A tyrosine on a short helical stretch, flanked by an arginine and another tyrosine, is the landmark of this site on a DUF952 domain-containing protein from Chromatiales. The binder is a 91-residue minibinder. All structures and outcomes here are computed, and none has been tested by experiment.

Target sequence: MLLHICEQADYDRAVKTGVYECASLDNEGFIHCCSESQLPGVVERYYSGRDGLLLLHIDAGKLQARLEYENTVGGEELFPHVYGSIAMDSIVSAEPLSN

Starting binder: SVDDVDLSDPREAARFEDNLERAARRLERRARNFVVDNIAFARVLLEKARAEGGDPDYRRRARRVLRAAAKIYDEARRNGGTADDVDGGFQ

Predicted structure:
Amino acid sequence: MLLHICEQADYDRAVKTGVYECASLDNEGFIHCCSESQLPGVVERYYSGRDGLLLLHIDAGKLQARLEYENTVGGEELFPHVYGSIAMDSIVSAEPLSN
Amino acid sequence: SVDDVDLSDPREAARFEDNLERAARRLERRARNFVVDNIAFARVLLEKARAEGGDPDYRRRARRVLRAAAKIYDEARRNGGTADDVDGGFQ
């Protein structure tokens, strides 16, 4: 199970189009994800004090895009990166981020 | 601009990375974290590109990541050092 933090507007667009995308896909070439154990650190480092965010649960087994585990956040830890859009049928749930 | 930087030259790449990282230290913490972590990733990709037998595609990917870091920095600087209005990073 992959986790992804997103803005409501990006999710709402994905509901209409059938695929989820966000700005990092255009800017960096991939969508940032994390595991459940990584989530508290990601929230604290990048999203503390933010409201209006959703937590997406993504079934990695349904991904069509390439999934790579790469060292990006804070140095040595590997994080899952999705190199493409995420089909809505890969998204198991979307819930408000507890912050 | 990162597009003017010869990333195959370790000294030139390091100068750009160090200058951007130093500038980012003036940003609000969340924005700084976005920028600094993208720089760290680009450094990893450049090390892979320079490794014996390294795939030159790592350098292309590093440039893209550094361009994104510079864009995030510029947007955060214009917004008073916060990432609240900045697209990218970890969206």

The binder's second helix lies across the target's R45 and Y46, its third helix faces the target's E28 and E70, and its tail reaches the target's H32. Each step mutates the parent, meaning the best binder so far.

## Step 1: F90Y

Problem: Might the F90Y variant be expected to bind the target more poorly?

Solution: No; predicted binding is similar, and the parent stays. Both rings, in the binder's tail, rest against the target's H32, Y46 and Y47. Tyrosine also reaches V42 and trades a backbone hydrogen bond with Y47 for bonding to H32, apparently an even exchange.

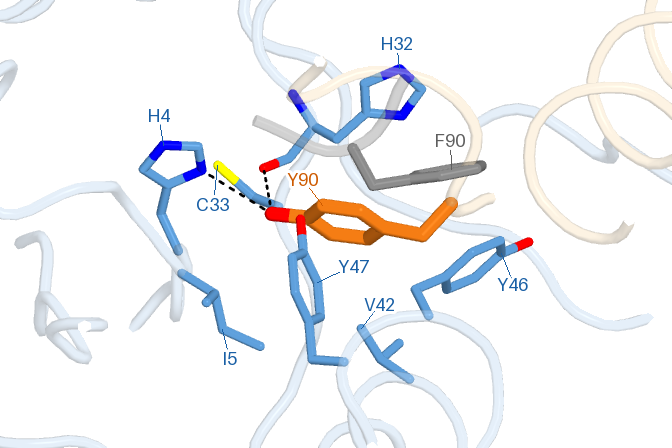
F90Y near the target's H32, Y46 and Y47, with the old binder overlaid on the new pose, the old side chain gray, the new one orange and target residues blue. Only one of the repeated predictions is pictured each time, with dashes for its possible hydrogen bonds; the description keeps to bonds found in a majority of the models.

## Step 2: N33L/D37E/G89A

Problem: Is N33L/D37E/G89A harmful or helpful to the complex?

Solution: Very harmful, as predicted; no reliable pose emerges. In the parent's second helix, N33 hydrogen-bonds to the target's R45 backbone, while D37 pairs with R45 and bonds to Y46. Leucine's side chain cannot hydrogen-bond and glutamate lengthens the acid's reach, so either may be responsible. The binder's G89 makes little contact.

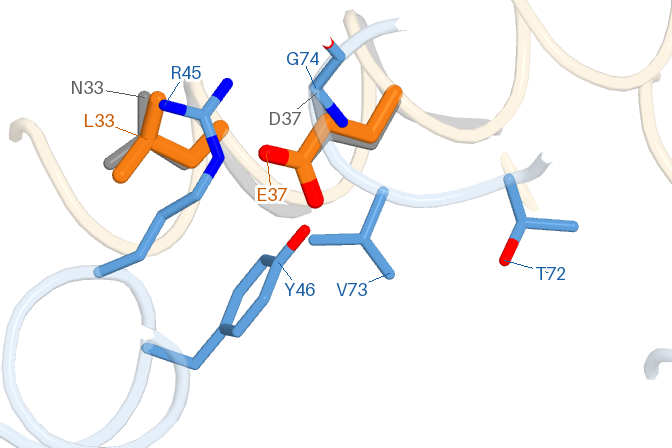
N33L and D37E, overlaid on the parent's pose, by the target's R45, Y46 and V73.

## Step 3: R61Y

Problem: Does R61Y reduce the binder's affinity for the target?

Solution: Yes, predicted affinity falls sharply, and the binder cannot be placed with confidence. From the third helix, R61 forms a salt bridge with the target's E70 and a hydrogen bond with Y83. Tyrosine lacks the positive charge, which probably matters here.

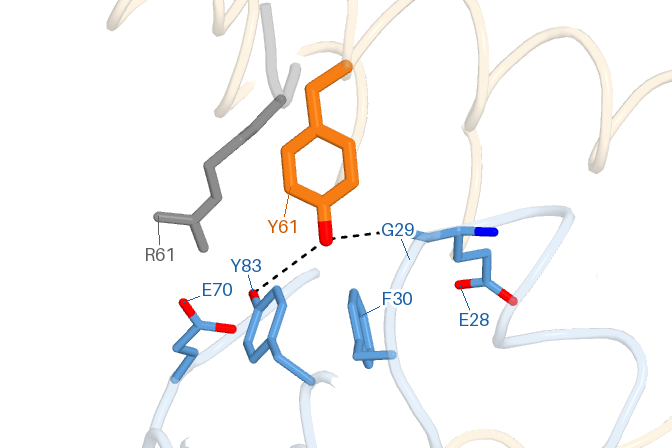
R61Y beside the target's E70 and Y83.

## Step 4: N38R

Problem: What does N38R do to the strength of the complex?

Solution: It strengthens the modelled complex and becomes the parent. Asparagine, on the second helix, only grazes the target's E28. Arginine lies against E28, forms a salt bridge with it and hydrogen-bonds to the target's H32. Its length and charge seem well matched to this pair.

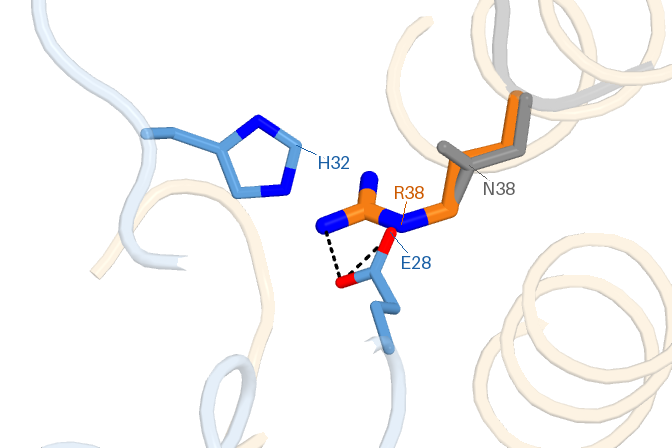
N38R with the target's E28 and H32.

## Step 5: N33F/R38M

Problem: Might the N33F/R38M variant be expected to bind more poorly?

Solution: Yes, much poorer binding is expected, with no dependable pose. Hydrophobic side chains cannot reproduce N33's hydrogen bond to the target's R45 backbone or R38's polar links to E28 and H32. Either loss could contribute.

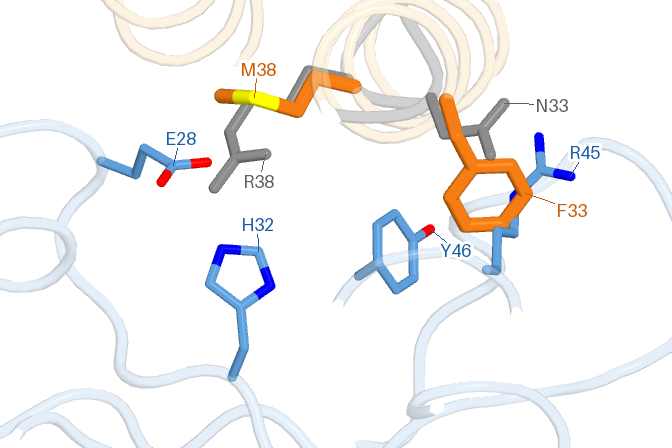
N33F and R38M, overlaid on the parent's pose, near the target's E28, H32, R45 and Y46.

## Step 6: F34I/R38K/F41V

Problem: Is F34I/R38K/F41V harmful or helpful to the complex?

Solution: Harmful, by prediction. Along the second helix, I34 keeps the target's Y46 but loses Y47, and K38 keeps the E28 salt bridge but loses H32. F41 lies against the target's F30, E70, T72 and H81, whereas the smaller valine reaches only T72 and V73. The binder's R61 also loses its bonds to E70 and Y83, so the cost may be shared.

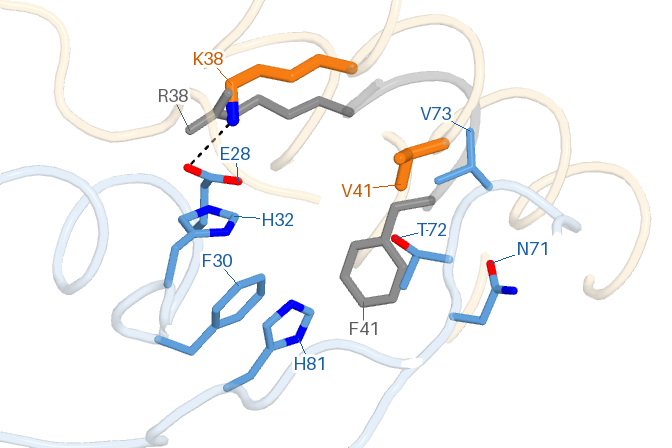
F41V and R38K among the target's E28, F30, H32, T72 and H81.

## Step 7: R30L/N33V/F90N

Problem: Does R30L/N33V/F90N reduce the binder's affinity?

Solution: Yes, computed affinity decreases. The binder's R30 runs along the target's Y46 and Y47 and bonds to the S48 backbone; leucine hardly reaches this patch. V33 still packs but gives up the hydrogen bond to the target's R45, and N90 loses the ring's packing on H32, Y46 and Y47. Thinner contact at all these positions is the likely cause.

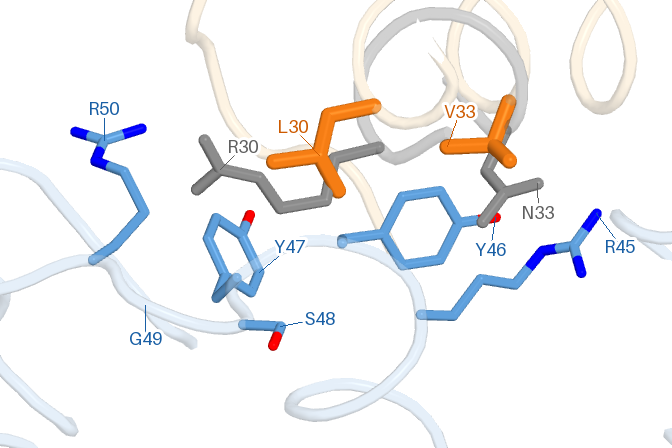
R30L and N33V facing the target's R45, Y46, Y47 and S48.

## Step 8: A40L/R64Y

Problem: What does A40L/R64Y do to the strength of the complex?

Solution: It weakens the predicted complex. L40 touches the target's V73, just as alanine does. On the third helix, Y64 keeps arginine's contact with the target's E28 but loses its hydrogen bond to the D26 backbone. This acidic stretch may prefer a positive side chain, though leucine's bulk could also matter.

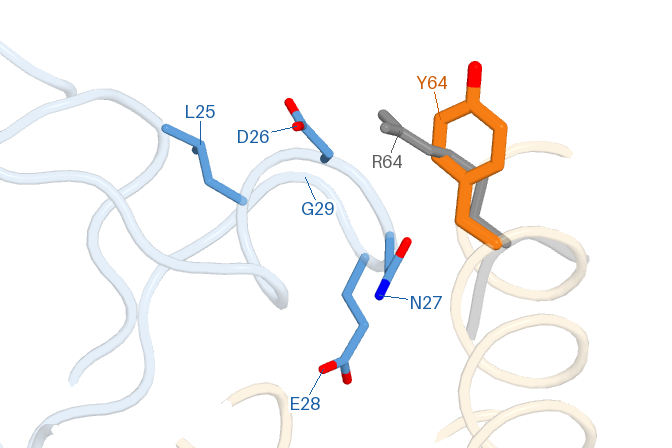
R64Y beside the target's D26, N27 and E28.

## Step 9: R64H/G89V/F90L

Problem: Might the R64H/G89V/F90L variant be expected to bind more poorly?

Solution: Yes, poorer binding is expected. H64 stays against the target's E28 but misses the D26 backbone. In the tail, V89 remains marginal, and L90 has no lasting contact where phenylalanine meets the target's H32, Y46 and Y47. A new salt bridge from the binder's D87 to the target's R50 apparently cannot compensate.

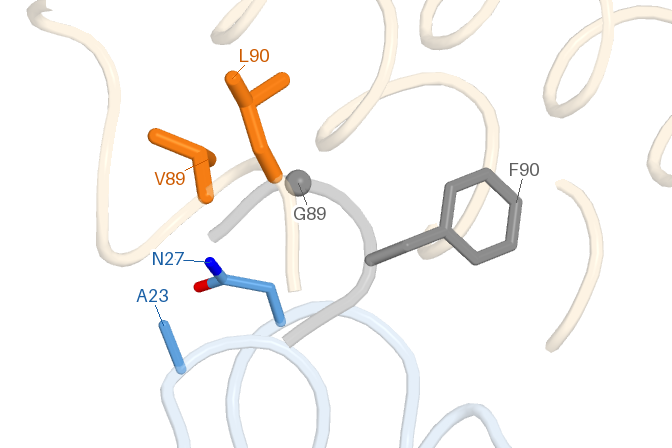
F90L and G89V with the target's A23 and N27, the old binder overlaid on the new pose.

## Step 10: D37Q/F41K

Problem: Is D37Q/F41K harmful or helpful to the complex?

Solution: The prediction is very harmful. Neutral Q37 loses the salt bridge to the target's R45 and the hydrogen bond to Y46. K41 still touches the target's F30, and even pairs with E70 and bonds to H81. These gains seem a poor return for the acid and the ring together.

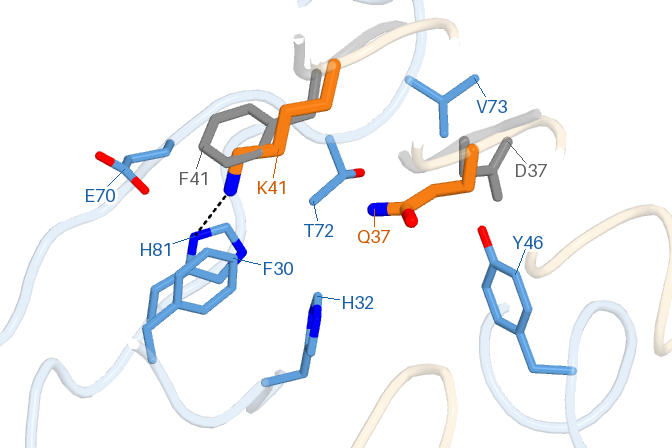
F41K and D37Q near the target's F30, Y46, E70 and H81.

## Step 11: K71R/D87N

Problem: Does K71R/D87N reduce the binder's affinity?

Solution: No, predicted affinity holds steady, and the parent stays. Either base at binder position 71, on the third helix, only brushes the target's N27. In the tail, N87 removes a negative charge near the target's D10 but loses contact with A23. Both positions appear peripheral.

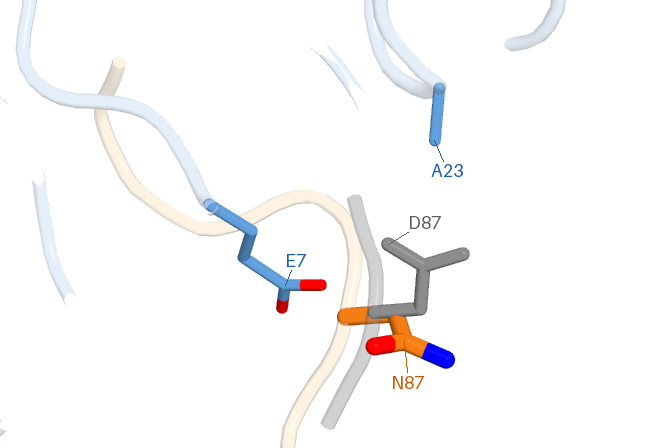
D87N near the target's E7 and A23.

## Step 12: R30Q/Q91S

Problem: What does R30Q/Q91S do to the strength of the complex?

Solution: It strengthens the computed complex, and both mutations carry forward. Q30 keeps arginine's packing on the target's Y46, Y47 and S48 without placing a positive charge beside the target's R50. Relief of that repulsion is a plausible explanation. The binder's terminal residue makes little contact before or after, but its share cannot be separated.

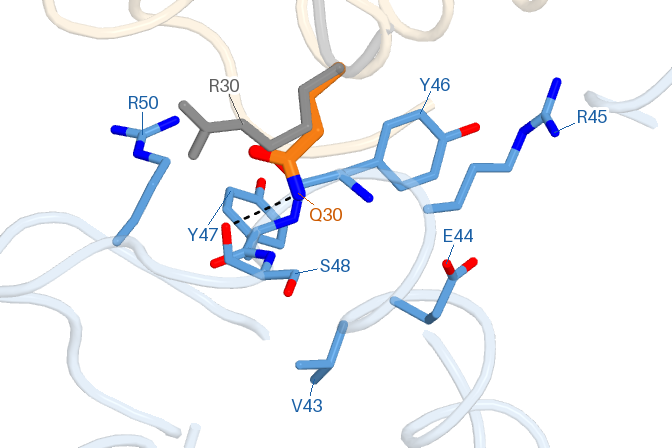
R30Q along the target's Y46, Y47, S48 and R50.

## Step 13: D87L

Problem: Might the D87L variant be expected to bind more poorly?

Solution: No; binding is predicted to be similar, so the parent remains. Leucine removes the charge near the target's D10, loses A23 and only skims E7. The binder's F90 also sheds some contacts around the target's H32, C33 and C34, suggesting that the tail can shift at little cost.

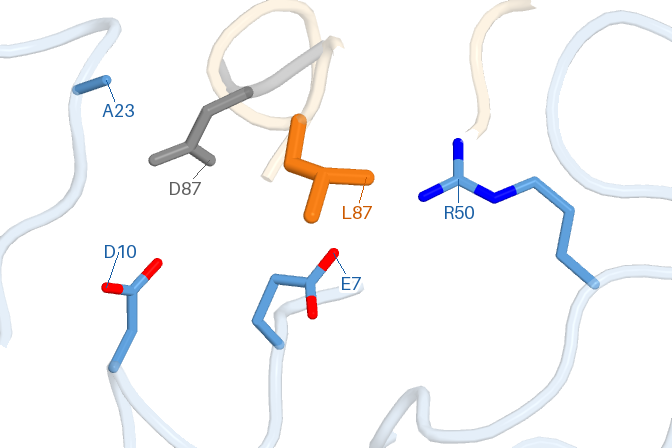
D87L near the target's E7, D10 and A23.

## Step 14: F34Y/R38N/F41Y

Problem: Is F34Y/R38N/F41Y harmful or helpful to the complex?

Solution: Very harmful in the prediction. Y34 leaves the target's Y46 and Y47 to hydrogen-bond with E28, while N38 surrenders arginine's links to E28 and H32. Y41 stays against the target's F30 and H81 and bonds to E70. Reversing the gain of step 4 probably hurts, and the added hydroxyls may too.

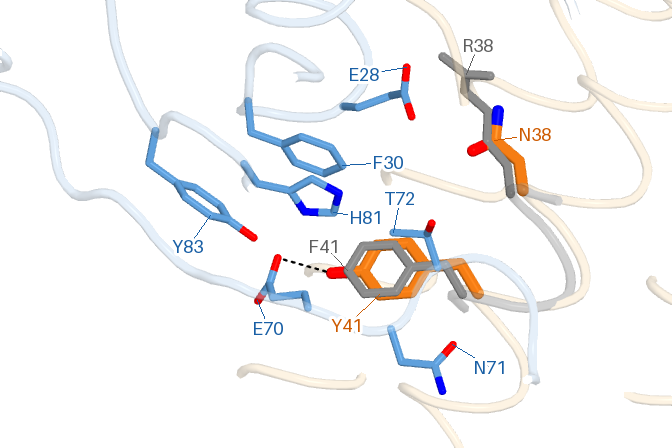
F41Y and R38N with the target's E28, F30, E70 and H81.

## Step 15: Q30R/N33D/F34W

Problem: Does Q30R/N33D/F34W reduce the binder's affinity?

Solution: Yes, modelled affinity drops steeply. R30 again puts a positive charge by the target's R50. D33 loses the hydrogen bond to the target's R45 backbone, plausibly because aspartate cannot donate one, and bulky W34 touches only Y46. The binder's R29 also loses its salt bridge to the target's E44.

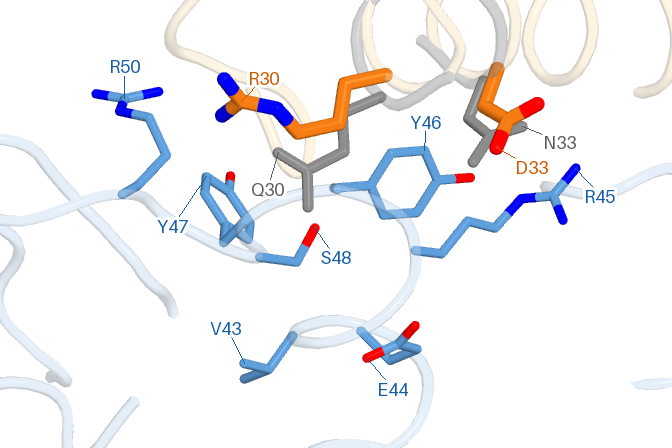
Q30R and N33D by the target's R45, Y46 and R50.

## Step 16: F34L/A68S/F90M

Problem: What does F34L/A68S/F90M do to the strength of the complex?

Solution: It is predicted to strengthen it, giving a new parent. On the third helix, S68 adds a hydrogen bond to alanine's contact with the target's E28. L34 keeps the target's Y46 but loses Y47. Flexible M90 keeps H32, Y46 and the backbone bond to Y47 and reaches T72, though it touches less of the target overall. The serine's bond may help, but no mutation is tested alone.

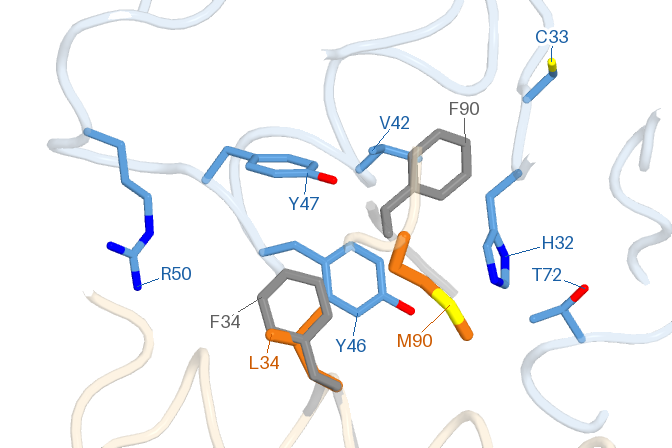
F90M and F34L near the target's H32, Y46, Y47 and T72.

## Step 17: Q30K/R61Y/S91A

Problem: Might the Q30K/R61Y/S91A variant be expected to bind more poorly?

Solution: Yes, far poorer binding is expected. K30 preserves glutamine's contacts with the target's Y46, Y47 and S48, and A91 settles on Y46. Y61, however, loses the target's E70 and Y83. It is the likeliest cause, since R61Y alone is so damaging in step 3.

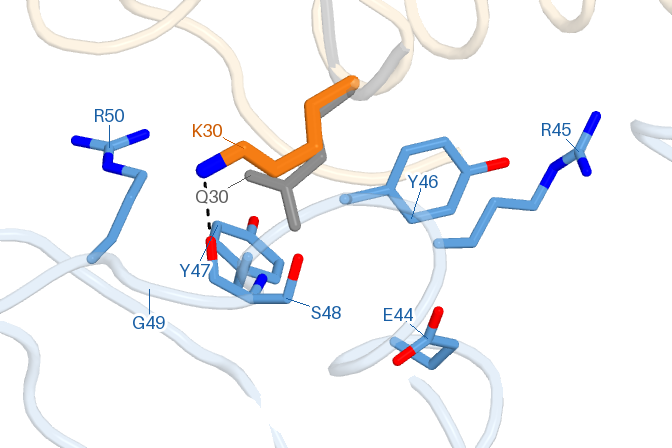
Q30K beside the target's Y46, Y47, S48 and R50.

## Step 18: F41N

Problem: Is F41N harmful or helpful to the complex?

Solution: It is computed to be very harmful. Phenylalanine spans the target's F30, E70, N71, T72 and H81; small, polar asparagine retains only T72. The binder's R38, V44 and R61 lose contacts too, suggesting that the ring helps seat its neighbors.

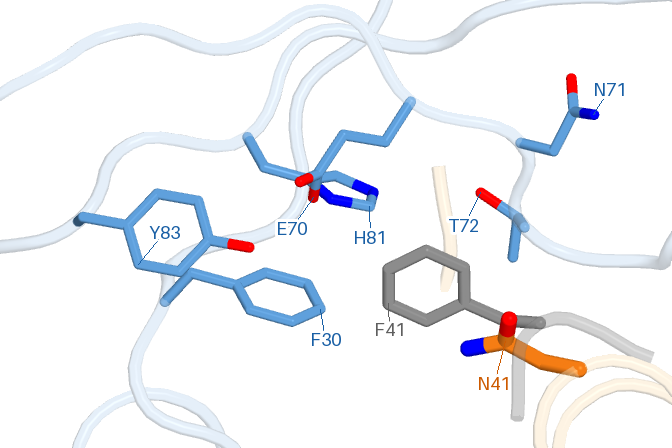
F41N among the target's F30, E70, N71, T72 and H81.

## Step 19: R29H/R38V/R61I

Problem: Does R29H/R38V/R61I reduce the binder's affinity?

Solution: Yes, predicted affinity falls greatly, and no trustworthy pose is found. The parent's R29, R38 and R61 pair with the target's E44, E28 and E70, respectively. The replacements are shorter and largely uncharged, so those salt bridges are presumably lost.

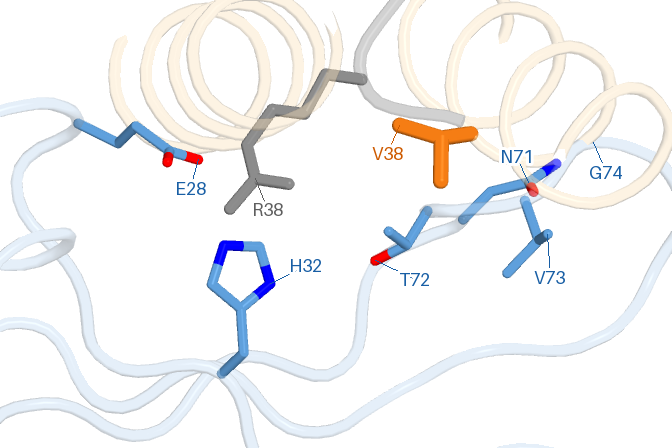
R38V, overlaid on the parent's pose, near the target's E28 and H32.

## What the target wants

The best design comes from step 16 and carries R30Q/F34L/N38R/A68S/F90M/Q91S. It is predicted to bind far better than the starting binder, with a confidently modelled interface.

Final binder: SVDDVDLSDPREAARFEDNLERAARRLERQARNLVVDRIAFARVLLEKARAEGGDPDYRRRARRVLRSAAKIYDEARRNGGTADDVDGGMS

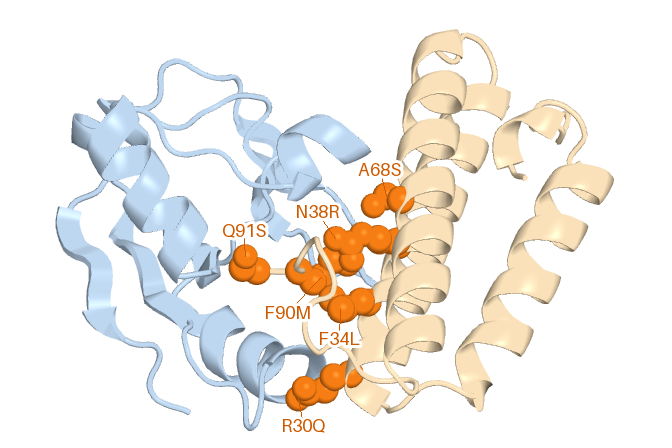
The whole final complex, with the target pale blue, the binder pale orange and side chains that differ from the start as orange spheres.

The predictions favor a phenylalanine at binder position 41, against the target's F30 and H81, and arginines at 38 and 61, paired with the target's E28 and E70. Single mutations support each of these choices.

Evidence elsewhere comes mostly from combined mutations. Around the target's R45 and Y46, it favors the binder's hydrogen-bonding N33, acidic D37 and hydrophobic L34, with neutral Q30 near the target's R50. It also favors keeping the binder's R29 by the target's E44, R64 by the D26 backbone and a small hydrogen-bond donor, S68, by E28. At binder position 90, methionine or an aromatic ring can cover the target's H32 and Y46, while positions 71 and 87 tolerate the changes tried.

The predictions discourage shrinking the ring at binder position 41, removing the charges at 37, 38, 61 or 64, and making position 33 hydrophobic.